Mutating a minibinder against a Streptomycetaceae regulatory protein

Target, a regulatory protein or possibly one domain of it: MAKPFARVDVSESLFMIATLPVPKVKNQETGEVATDRATGAAMYIVNLLETSGGQAQVLKITVAEPGLPEGLAPGMTVRPVKLIASPWANVFGDQVNSGLSYRAEGLELVK

Starting binder, 75 residues: SRRLIRELIRRLARAMEQLGENDSEEIRQLRRRFEITIDELRKKAESGNEEDYEEIEILITALEGMIERYEELQN

Here is the predicted structure of the unmutated complex.
């Protein structure tokens, strides 16, 4: 079964770099970095501050290295390109934990 | 502790107010985002939920980044 995902509408939101990109760690014990299955590129975690309609939230997204422009700094305005949300769930005993993970093809700097 | 976060919020708000009156569109957007973000931080600090502490740290970092970006844009 193909894994479900949804494309996220970003047209009414503004995004700002909250934290600089850091490598996404796949295995904490080894320090192994997650890579894009199609290309092998290293994956990064970026926290964006999303503001919309007088509200703000932190959005943690995964972006492969080629999608990150050079010179990112906190406070810069960006737009995520092709932002998708994918559901996840894990079973721990008789309990299920679930949520959404976010991934973008890249970030574009906005002036 | 909520008291410490409230003191930090006051310091962040004062720092932004002291950054002068230069008025480009990017600076206006930074101020609007700052106001929205600091209001969100106040709400989370008042609720006191430990689940929010990681987000509180990120919101503080974002507010600090906006101040730094403002300073860069004035140069």
């Amino acid at each position: 079964m193909a894994k479900p995902f949804a494309r996220v509408d970003v047209s009414e939101s503004l995004f700002m770099i909250a934290t600089l990109p850091v490598p996404k760690v796949k295995n904490q014990e080894t320090g192994e970095v997650a890579t894009d299955r199609a290309t092998g590129a290293a994956m990064y975690i970026v926290n964006l501050l999303e503001t919309s309609g007088g509200q703000a939230q932190v959005l943690k997204i995964t972006v492969a290295e080629p999608g990150l422009p050079e010179g990112l700094a906190p406070g810069m305005t960006v737009r995520p390109v092709k932002l998708i949300a994918s559901p996840w769930a894990n079973v721990f005993g008789d309990q299920v934990n679930s949520g959404l993970s976010y991934r973008a093809e890249g970030l574009e700097l906005v002036k | 502790s909520r008291r410490l976060i409230r003191e930090l919020i006051r310091r962040l708000a004062r720092a932004m107010e002291q950054l002068g009156e230069n008025d480009s569109e990017e600076i206006r957007q930074l101020r609007r985002r700052f106001e929205i973000t600091i209001d969100e931080l106040r709400k989370k600090a008042e609720s006191g939920n430990e689940e929010d502490y990681e987000e509180i740290e990120i919101l503080i970092t974002a507010l600090e980044g906006m101040i730094e970006r403002y300073e860069e844009l004035q140069n």

The site spans target strands bearing Leu14, Met16, Asn47, Leu49 and Gln55 to Lys60, with loop residues including Ala18, Gly54, Gly75 and Thr77. The binder meets it with helices 2 and 3. All structures and binding effects here are computed, not measured. Each step mutates the reference, the best binder so far, beginning with the starting sequence.

1. Lys43→Arg/Leu59→Met. Lys43, in helix 2, has no steady target contact; Leu59, in helix 3, rests on target Val58. Judged against the reference, the pair confers improved predicted binding and becomes the new reference. Arg43 grazes target Gly54, and Met59 covers target Gln57 as well as Val58. Binder Glu55 gains a hydrogen bond to the Val58 backbone, and binder Ala62 reaches target Leu49. Flexible methionine may settle better along the strand, though neither mutation is tested alone.

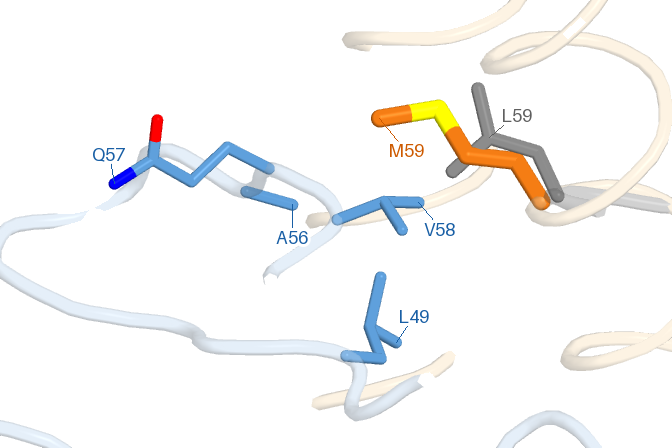
Leu59→Met beside target Leu49, Ala56, Gln57 and Val58, with the old side chain gray, the new one orange and target residues blue. In every panel, a dashed line is a polar contact in that particular model; a bond that most other predictions lack is treated as absent in the text.

2. Glu21→Pro/Met59→Phe. Glu21 sits in a loop without steady target contact; Met59 lies against target Gln57 and Val58. The predicted verdict is detrimental. Pro21 makes no lasting contact either. Phe59 adds target Leu49 and Ala56, but the backbone hydrogen bond from Glu55 and Ala62's contact with target Leu49 disappear. The rigid ring may gain surface at its neighbors' expense.

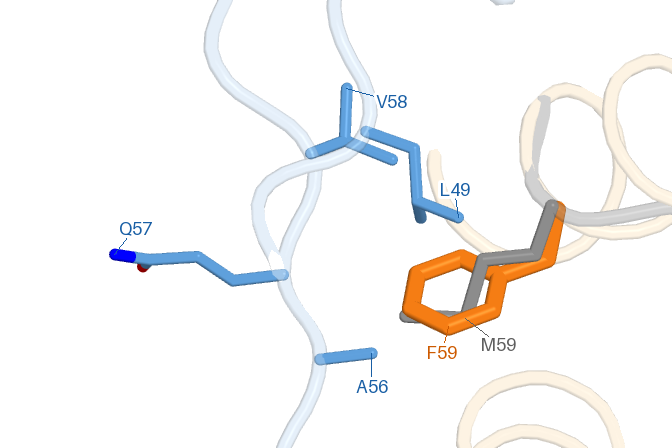
Met59→Phe with target Leu49, Ala56, Gln57 and Val58.

3. Glu40→Asp/Glu54→Arg. Glu40, in helix 2, touches target Ala56; Glu54, in helix 3, forms a salt bridge with target Lys60. The pair weakens predicted binding. Asp40 adds target Gln55 and a hydrogen bond to the Ala56 backbone, but Arg54 finds no partner and Met59 leaves target Gln57. Putting a positive charge where an acid paired with lysine plausibly contributes.

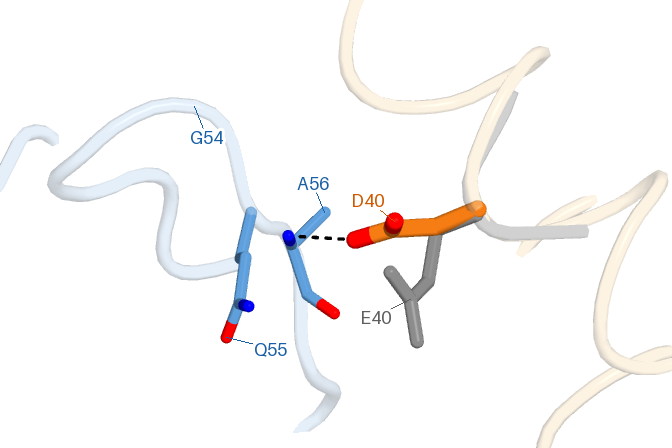
Glu40→Asp with target Gly54, Gln55 and Ala56.

4. Ile36→Gln/Thr61→Val/Ala62→Phe. Ile36, in helix 2, covers target Gly54 and Gln55. In helix 3, Thr61 brushes target Ala18 and Thr19, and Ala62 sits against Ala18 and Leu49. Relative to the reference, predicted binding is greatly diminished. Gln36 only skims target Thr51 and Ala56, and Val61 loses contact. Phe62 reaches target Met16, which binder Met66 gives up, and Arg33 loses its hydrogen bond to target Thr77. The ring may be too bulky for this close approach.

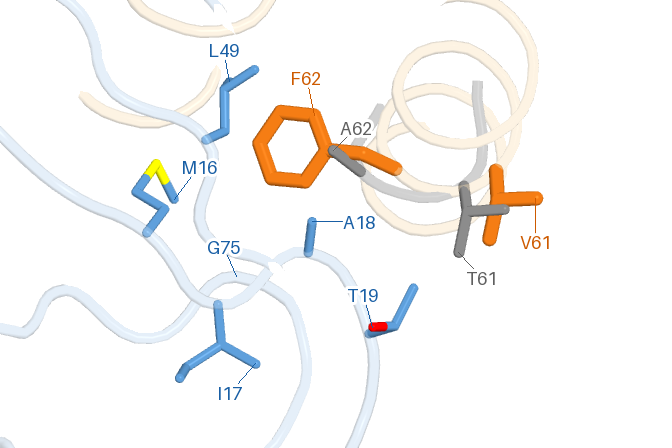
Ala62→Phe and Thr61→Val near target Met16, Ala18, Thr19 and Leu49.

5. Arg33→Gly/Glu55→Ala/Ile58→Leu. Arg33, in helix 2, contacts target Leu14 and hydrogen-bonds to Thr77. In helix 3, Glu55 engages target Val58, and Ile58 lies on Asn47 and Val58. The computed verdict is strongly detrimental. Gly33 and Ala55 hardly reach the target and form neither hydrogen bond, while Leu58 adds target Ala18. Trimming two side chains probably costs packing, and glycine may loosen the helix.

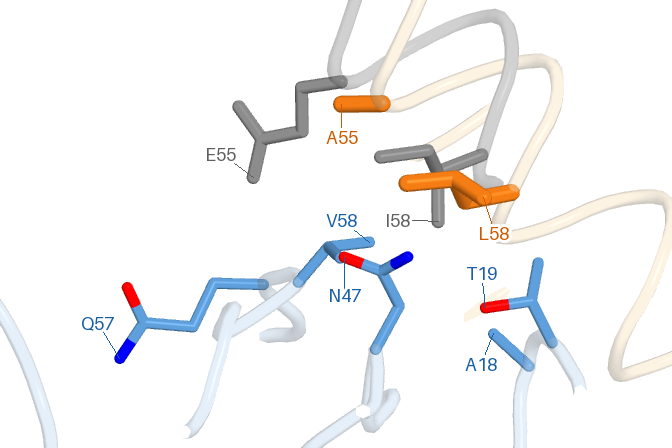
Ile58→Leu and Glu55→Ala near target Ala18, Asn47, Gln57 and Val58.

6. Met59→Ser/Arg69→Lys. Met59 spans target Gln57 and Val58; Arg69, late in helix 3, leans on target Gly75. The pair sharply weakens predicted binding. Ser59 just brushes Val58, and Lys69 scarcely meets Gly75. Small, polar serine probably leaves the hydrophobic valine poorly covered, although the lysine may share the cost.

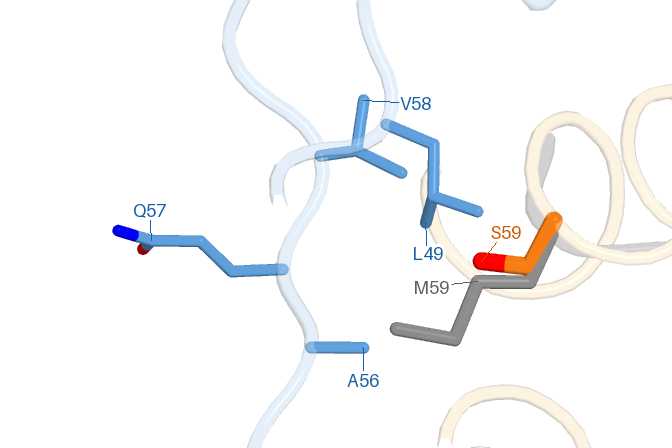
Met59→Ser with target Leu49, Ala56, Gln57 and Val58.

7. Glu40→Asp/Ile58→Met. Glu40 touches target Ala56, and Ile58 touches target Asn47 and Val58. Against the reference, the variant shows diminished predicted binding. Both replacements keep those partners, but Glu54's salt bridge to target Lys60 breaks. Binder Met59 trades target Gln57 for Leu49, and Thr61 gains target Pro74, suggesting that helix 3 sits differently.

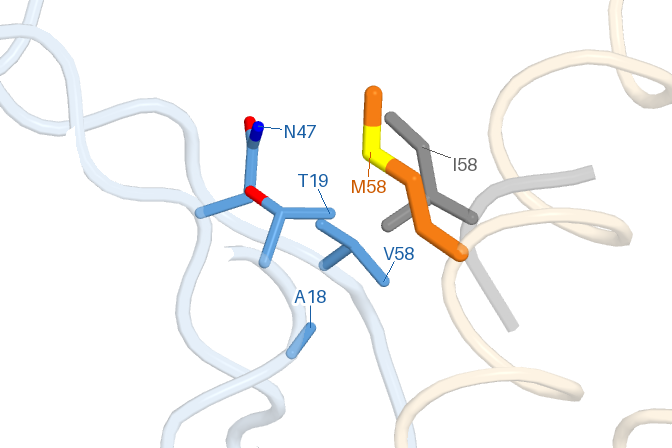
Ile58→Met with target Ala18, Thr19, Asn47 and Val58.

8. Ile36→Val/Glu40→Asp. Ile36 covers target Gly54 and Gln55, with Glu40 next along on Ala56. The predicted verdict is strongly detrimental. The shorter side chains keep their partners, so contacts explain little of so large a drop. Met59 leaves target Gln57, as in every Asp40 variant so far, hinting that glutamate's extra length supports the local fit.

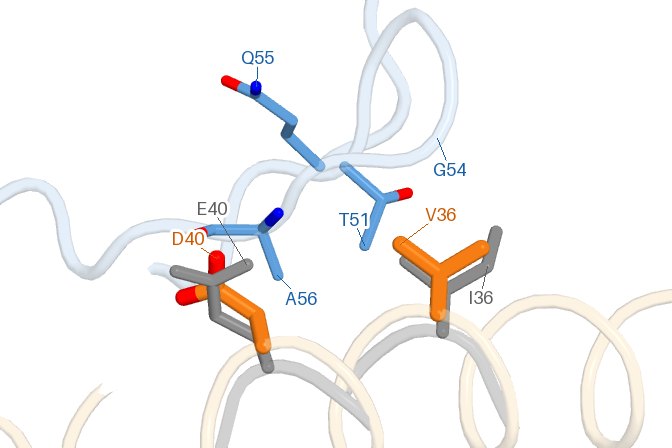
Ile36→Val and Glu40→Asp with target Thr51, Gly54, Gln55 and Ala56.

9. Arg33→Lys/Ile58→Val. Arg33 touches target Leu14 and Thr77, hydrogen-bonding to the latter; Ile58 meets target Asn47 and Val58. The pair weakens modelled binding. Lys33 retains Leu14 and the hydrogen bond but no longer nestles against Thr77. Binder Val58 keeps both partners, though with one carbon fewer it may fill the space less well.

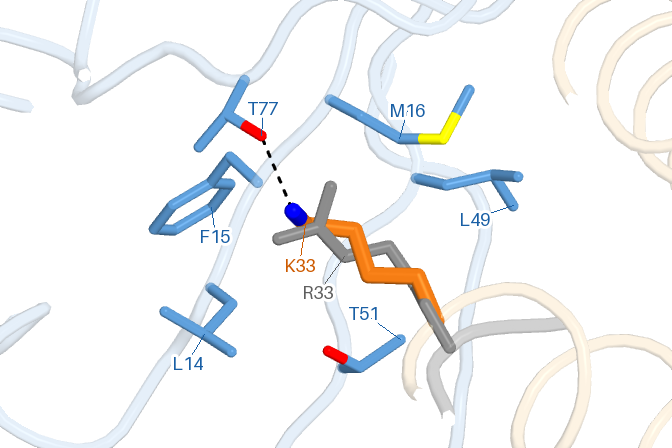
Arg33→Lys near target Leu14, Met16 and Thr77.

10. Glu55→Tyr/Arg69→Lys. Glu55 lies on target Val58 and hydrogen-bonds to its backbone; Arg69 touches target Gly75. Compared with the reference, these confer diminished predicted binding. Tyr55 still contacts the valine but lacks the hydrogen bond, and Lys69 falls away from the target. Either loss could account for the result.

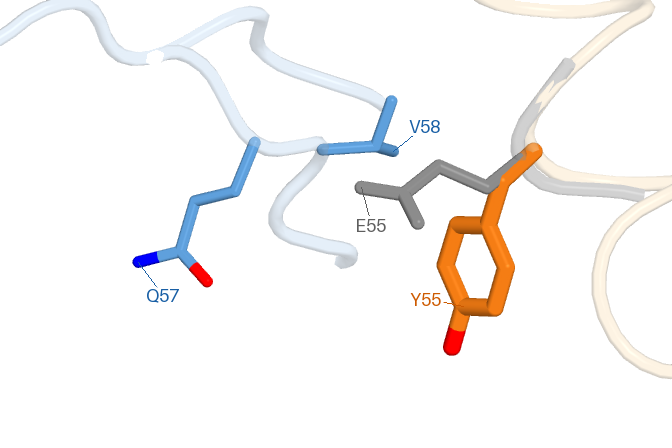
Glu55→Tyr with target Gln57 and Val58.

11. Leu30→Glu/Ile58→Val. Leu30, in helix 2, has no steady target contact; Ile58 sits on target Asn47 and Val58. The computed verdict is detrimental. Glu30 grazes target Thr77, binder Val58 keeps its partners, and Arg69 gains a hydrogen bond to the target Gly75 backbone. The contacts do not explain the decline, but the mutation shared with step 9 suggests that valine is too small here.

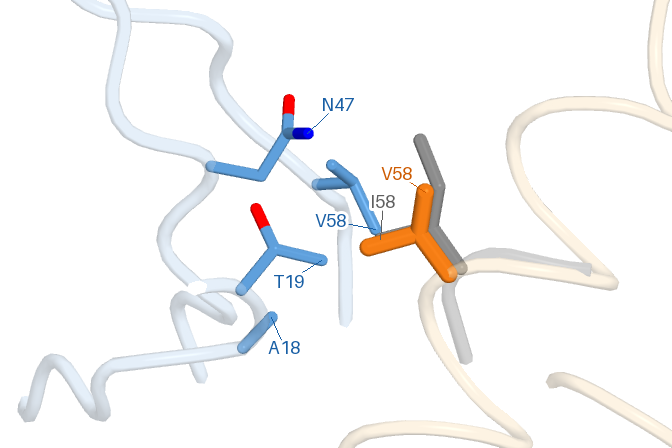
Ile58→Val with target Ala18, Thr19, Asn47 and Val58.

12. Glu55→Gln/Arg69→Ala. Glu55 engages the backbone of target Val58, and Arg69 rests on target Gly75. The pair weakens predicted binding. Gln55 preserves both packing and hydrogen bond, and Ile36 adds target Thr51, but Ala69 is out of reach. The lost loop contact is a plausible cause, as is the removal of charge.

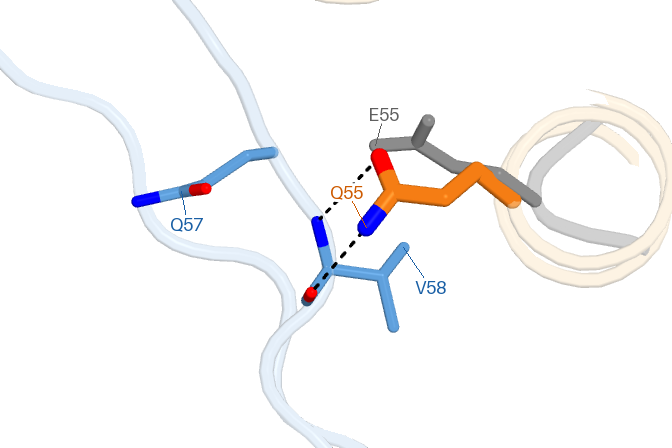
Glu55→Gln with target Gln57 and Val58.

13. Glu40→Tyr/Ala62→Val/Met66→Val. Glu40 touches target Ala56; in helix 3, Ala62 touches target Ala18 and Leu49, and Met66 touches target Met16. Judged against the reference, predicted binding is much diminished. Tyr40 adds target Gln55, which Ile36 loses. Val62 gives up Leu49, while Val66 keeps Met16 and adds target Pro74. As in step 4, enlarging residue 62 may spoil the fit, and two extra valines may strain the helix.

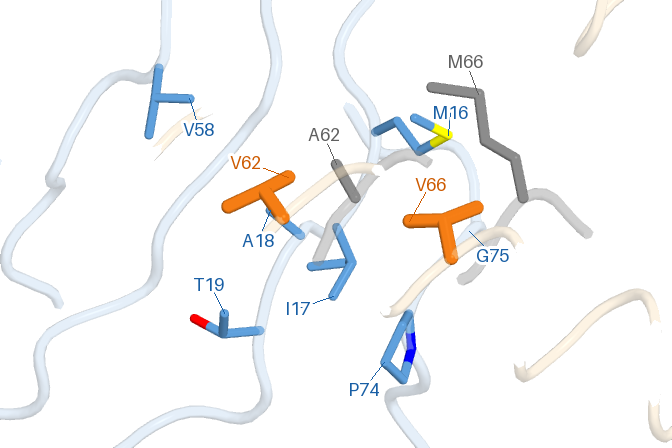
Ala62→Val and Met66→Val near target Met16, Ala18 and Pro74.

14. Arg33→Val/Glu55→Tyr/Met59→Phe. Arg33 engages target Leu14 and Thr77, Glu55 target Val58, and Met59 target Gln57 and Val58. The predicted verdict is inconsequential, and the reference stays. Val33 moves onto target Met16, and binder Gln29 takes up Leu14. Both replaced hydrogen bonds vanish; Phe59 again adds target Leu49 and Ala56 as Ala62 loses Leu49. Since Tyr55 and Phe59 each appeared in poorer variants, Val33 may be offsetting them.

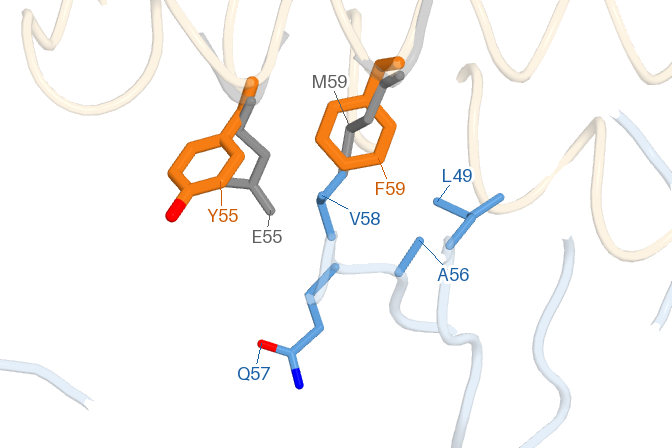
Met59→Phe and Glu55→Tyr with target Leu49, Ala56, Gln57 and Val58.

15. Arg33→Val/Glu68→Arg. Arg33 contacts target Leu14 and hydrogen-bonds to Thr77; Glu68, in helix 3, has no steady target contact. The pair strengthens predicted binding and becomes the reference. Val33 and binder Leu30 now meet target Met16, Gln29 covers target Leu14, and Ile36 adds target Thr51. A compact hydrophobic group around the methionine probably outweighs the lost hydrogen bond. Arg68 stays clear of the target, but could act through charge or helix stability.

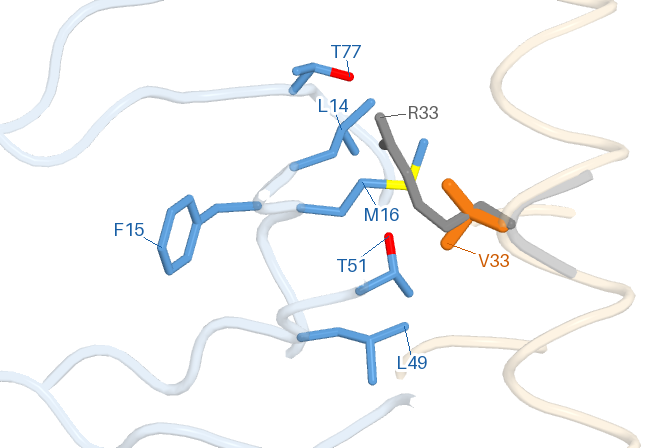
Arg33→Val near target Leu14, Met16 and Thr77.

16. Glu25→Pro/Leu30→Ile/Thr61→Gln. Glu25, early in helix 2, has no steady target contact; Leu30 rests on target Met16, and Thr61 brushes target Ala18 and Thr19. Against the reference, the trio confers improved predicted binding and is kept. Gln61 settles on Thr19, Ile30 only grazes Met16, and Pro25 remains off the interface. Glutamine's reach may help, and proline may steady the helix start, but their shares cannot be separated.

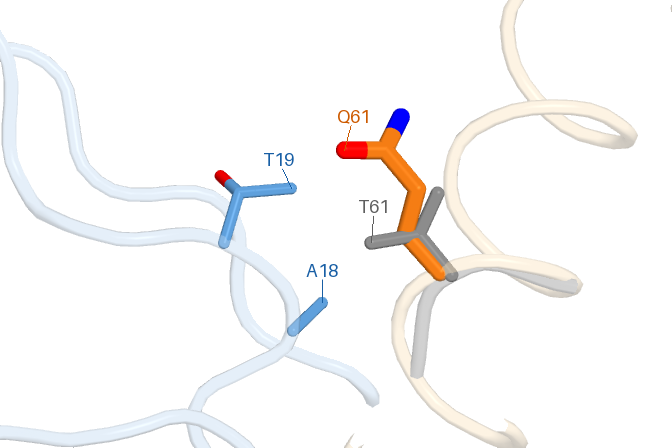
Thr61→Gln with target Ala18 and Thr19.

The best design combines steps 1, 15 and 16. It is predicted to bind far better than the start, with a confidently modelled interface in which binder Gln29 supplies a hydrogen bond to target Thr77.

Final binder: SRRLIRELIRRLARAMEQLGENDSPEIRQIRRVFEITIDELRRKAESGNEEDYEEIEIMIQALEGMIRRYEELQN

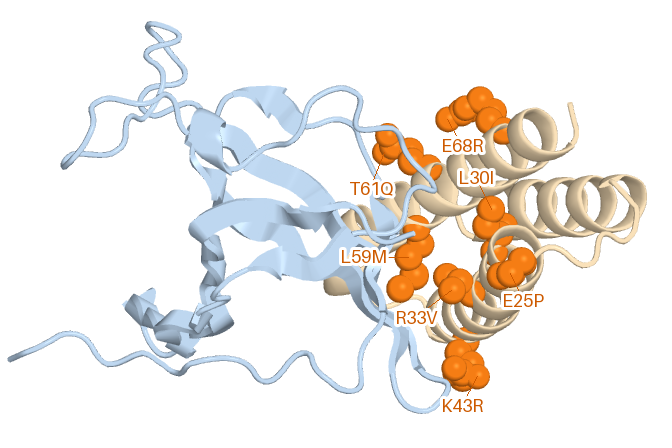
The final complex, with the target pale blue, the binder pale orange and side chains that differ from the start as orange spheres.

The predictions favor close hydrophobic packing across the target's strands: binder Val33 and Met66 on target Met16, Ile36 on Gly54 and Gln55, Ile58 on Asn47 and Val58, Met59 along Ala56 to Val58, and a small Ala62 against Ala18 and Leu49. Around this core, they favor long polar side chains: binder Glu40 at target Ala56, Glu54 paired with Lys60, Glu55 at the Val58 backbone, Gln61 on Thr19, and Arg69 against Gly75 and Met76. Binder Thr37 on target Leu49 and Gln29 on Leu14 complete the interface but are never varied.

Although every variant combines mutations, the predictions argue against shortening binder residues 36, 40 or 69, replacing Ile58, reversing the charge at 54, enlarging 62, or placing glycine at 33 or serine at 59. Aromatics at 55 and 59 bring no predicted net gain, and added contacts alone are no guide when they displace neighboring ones.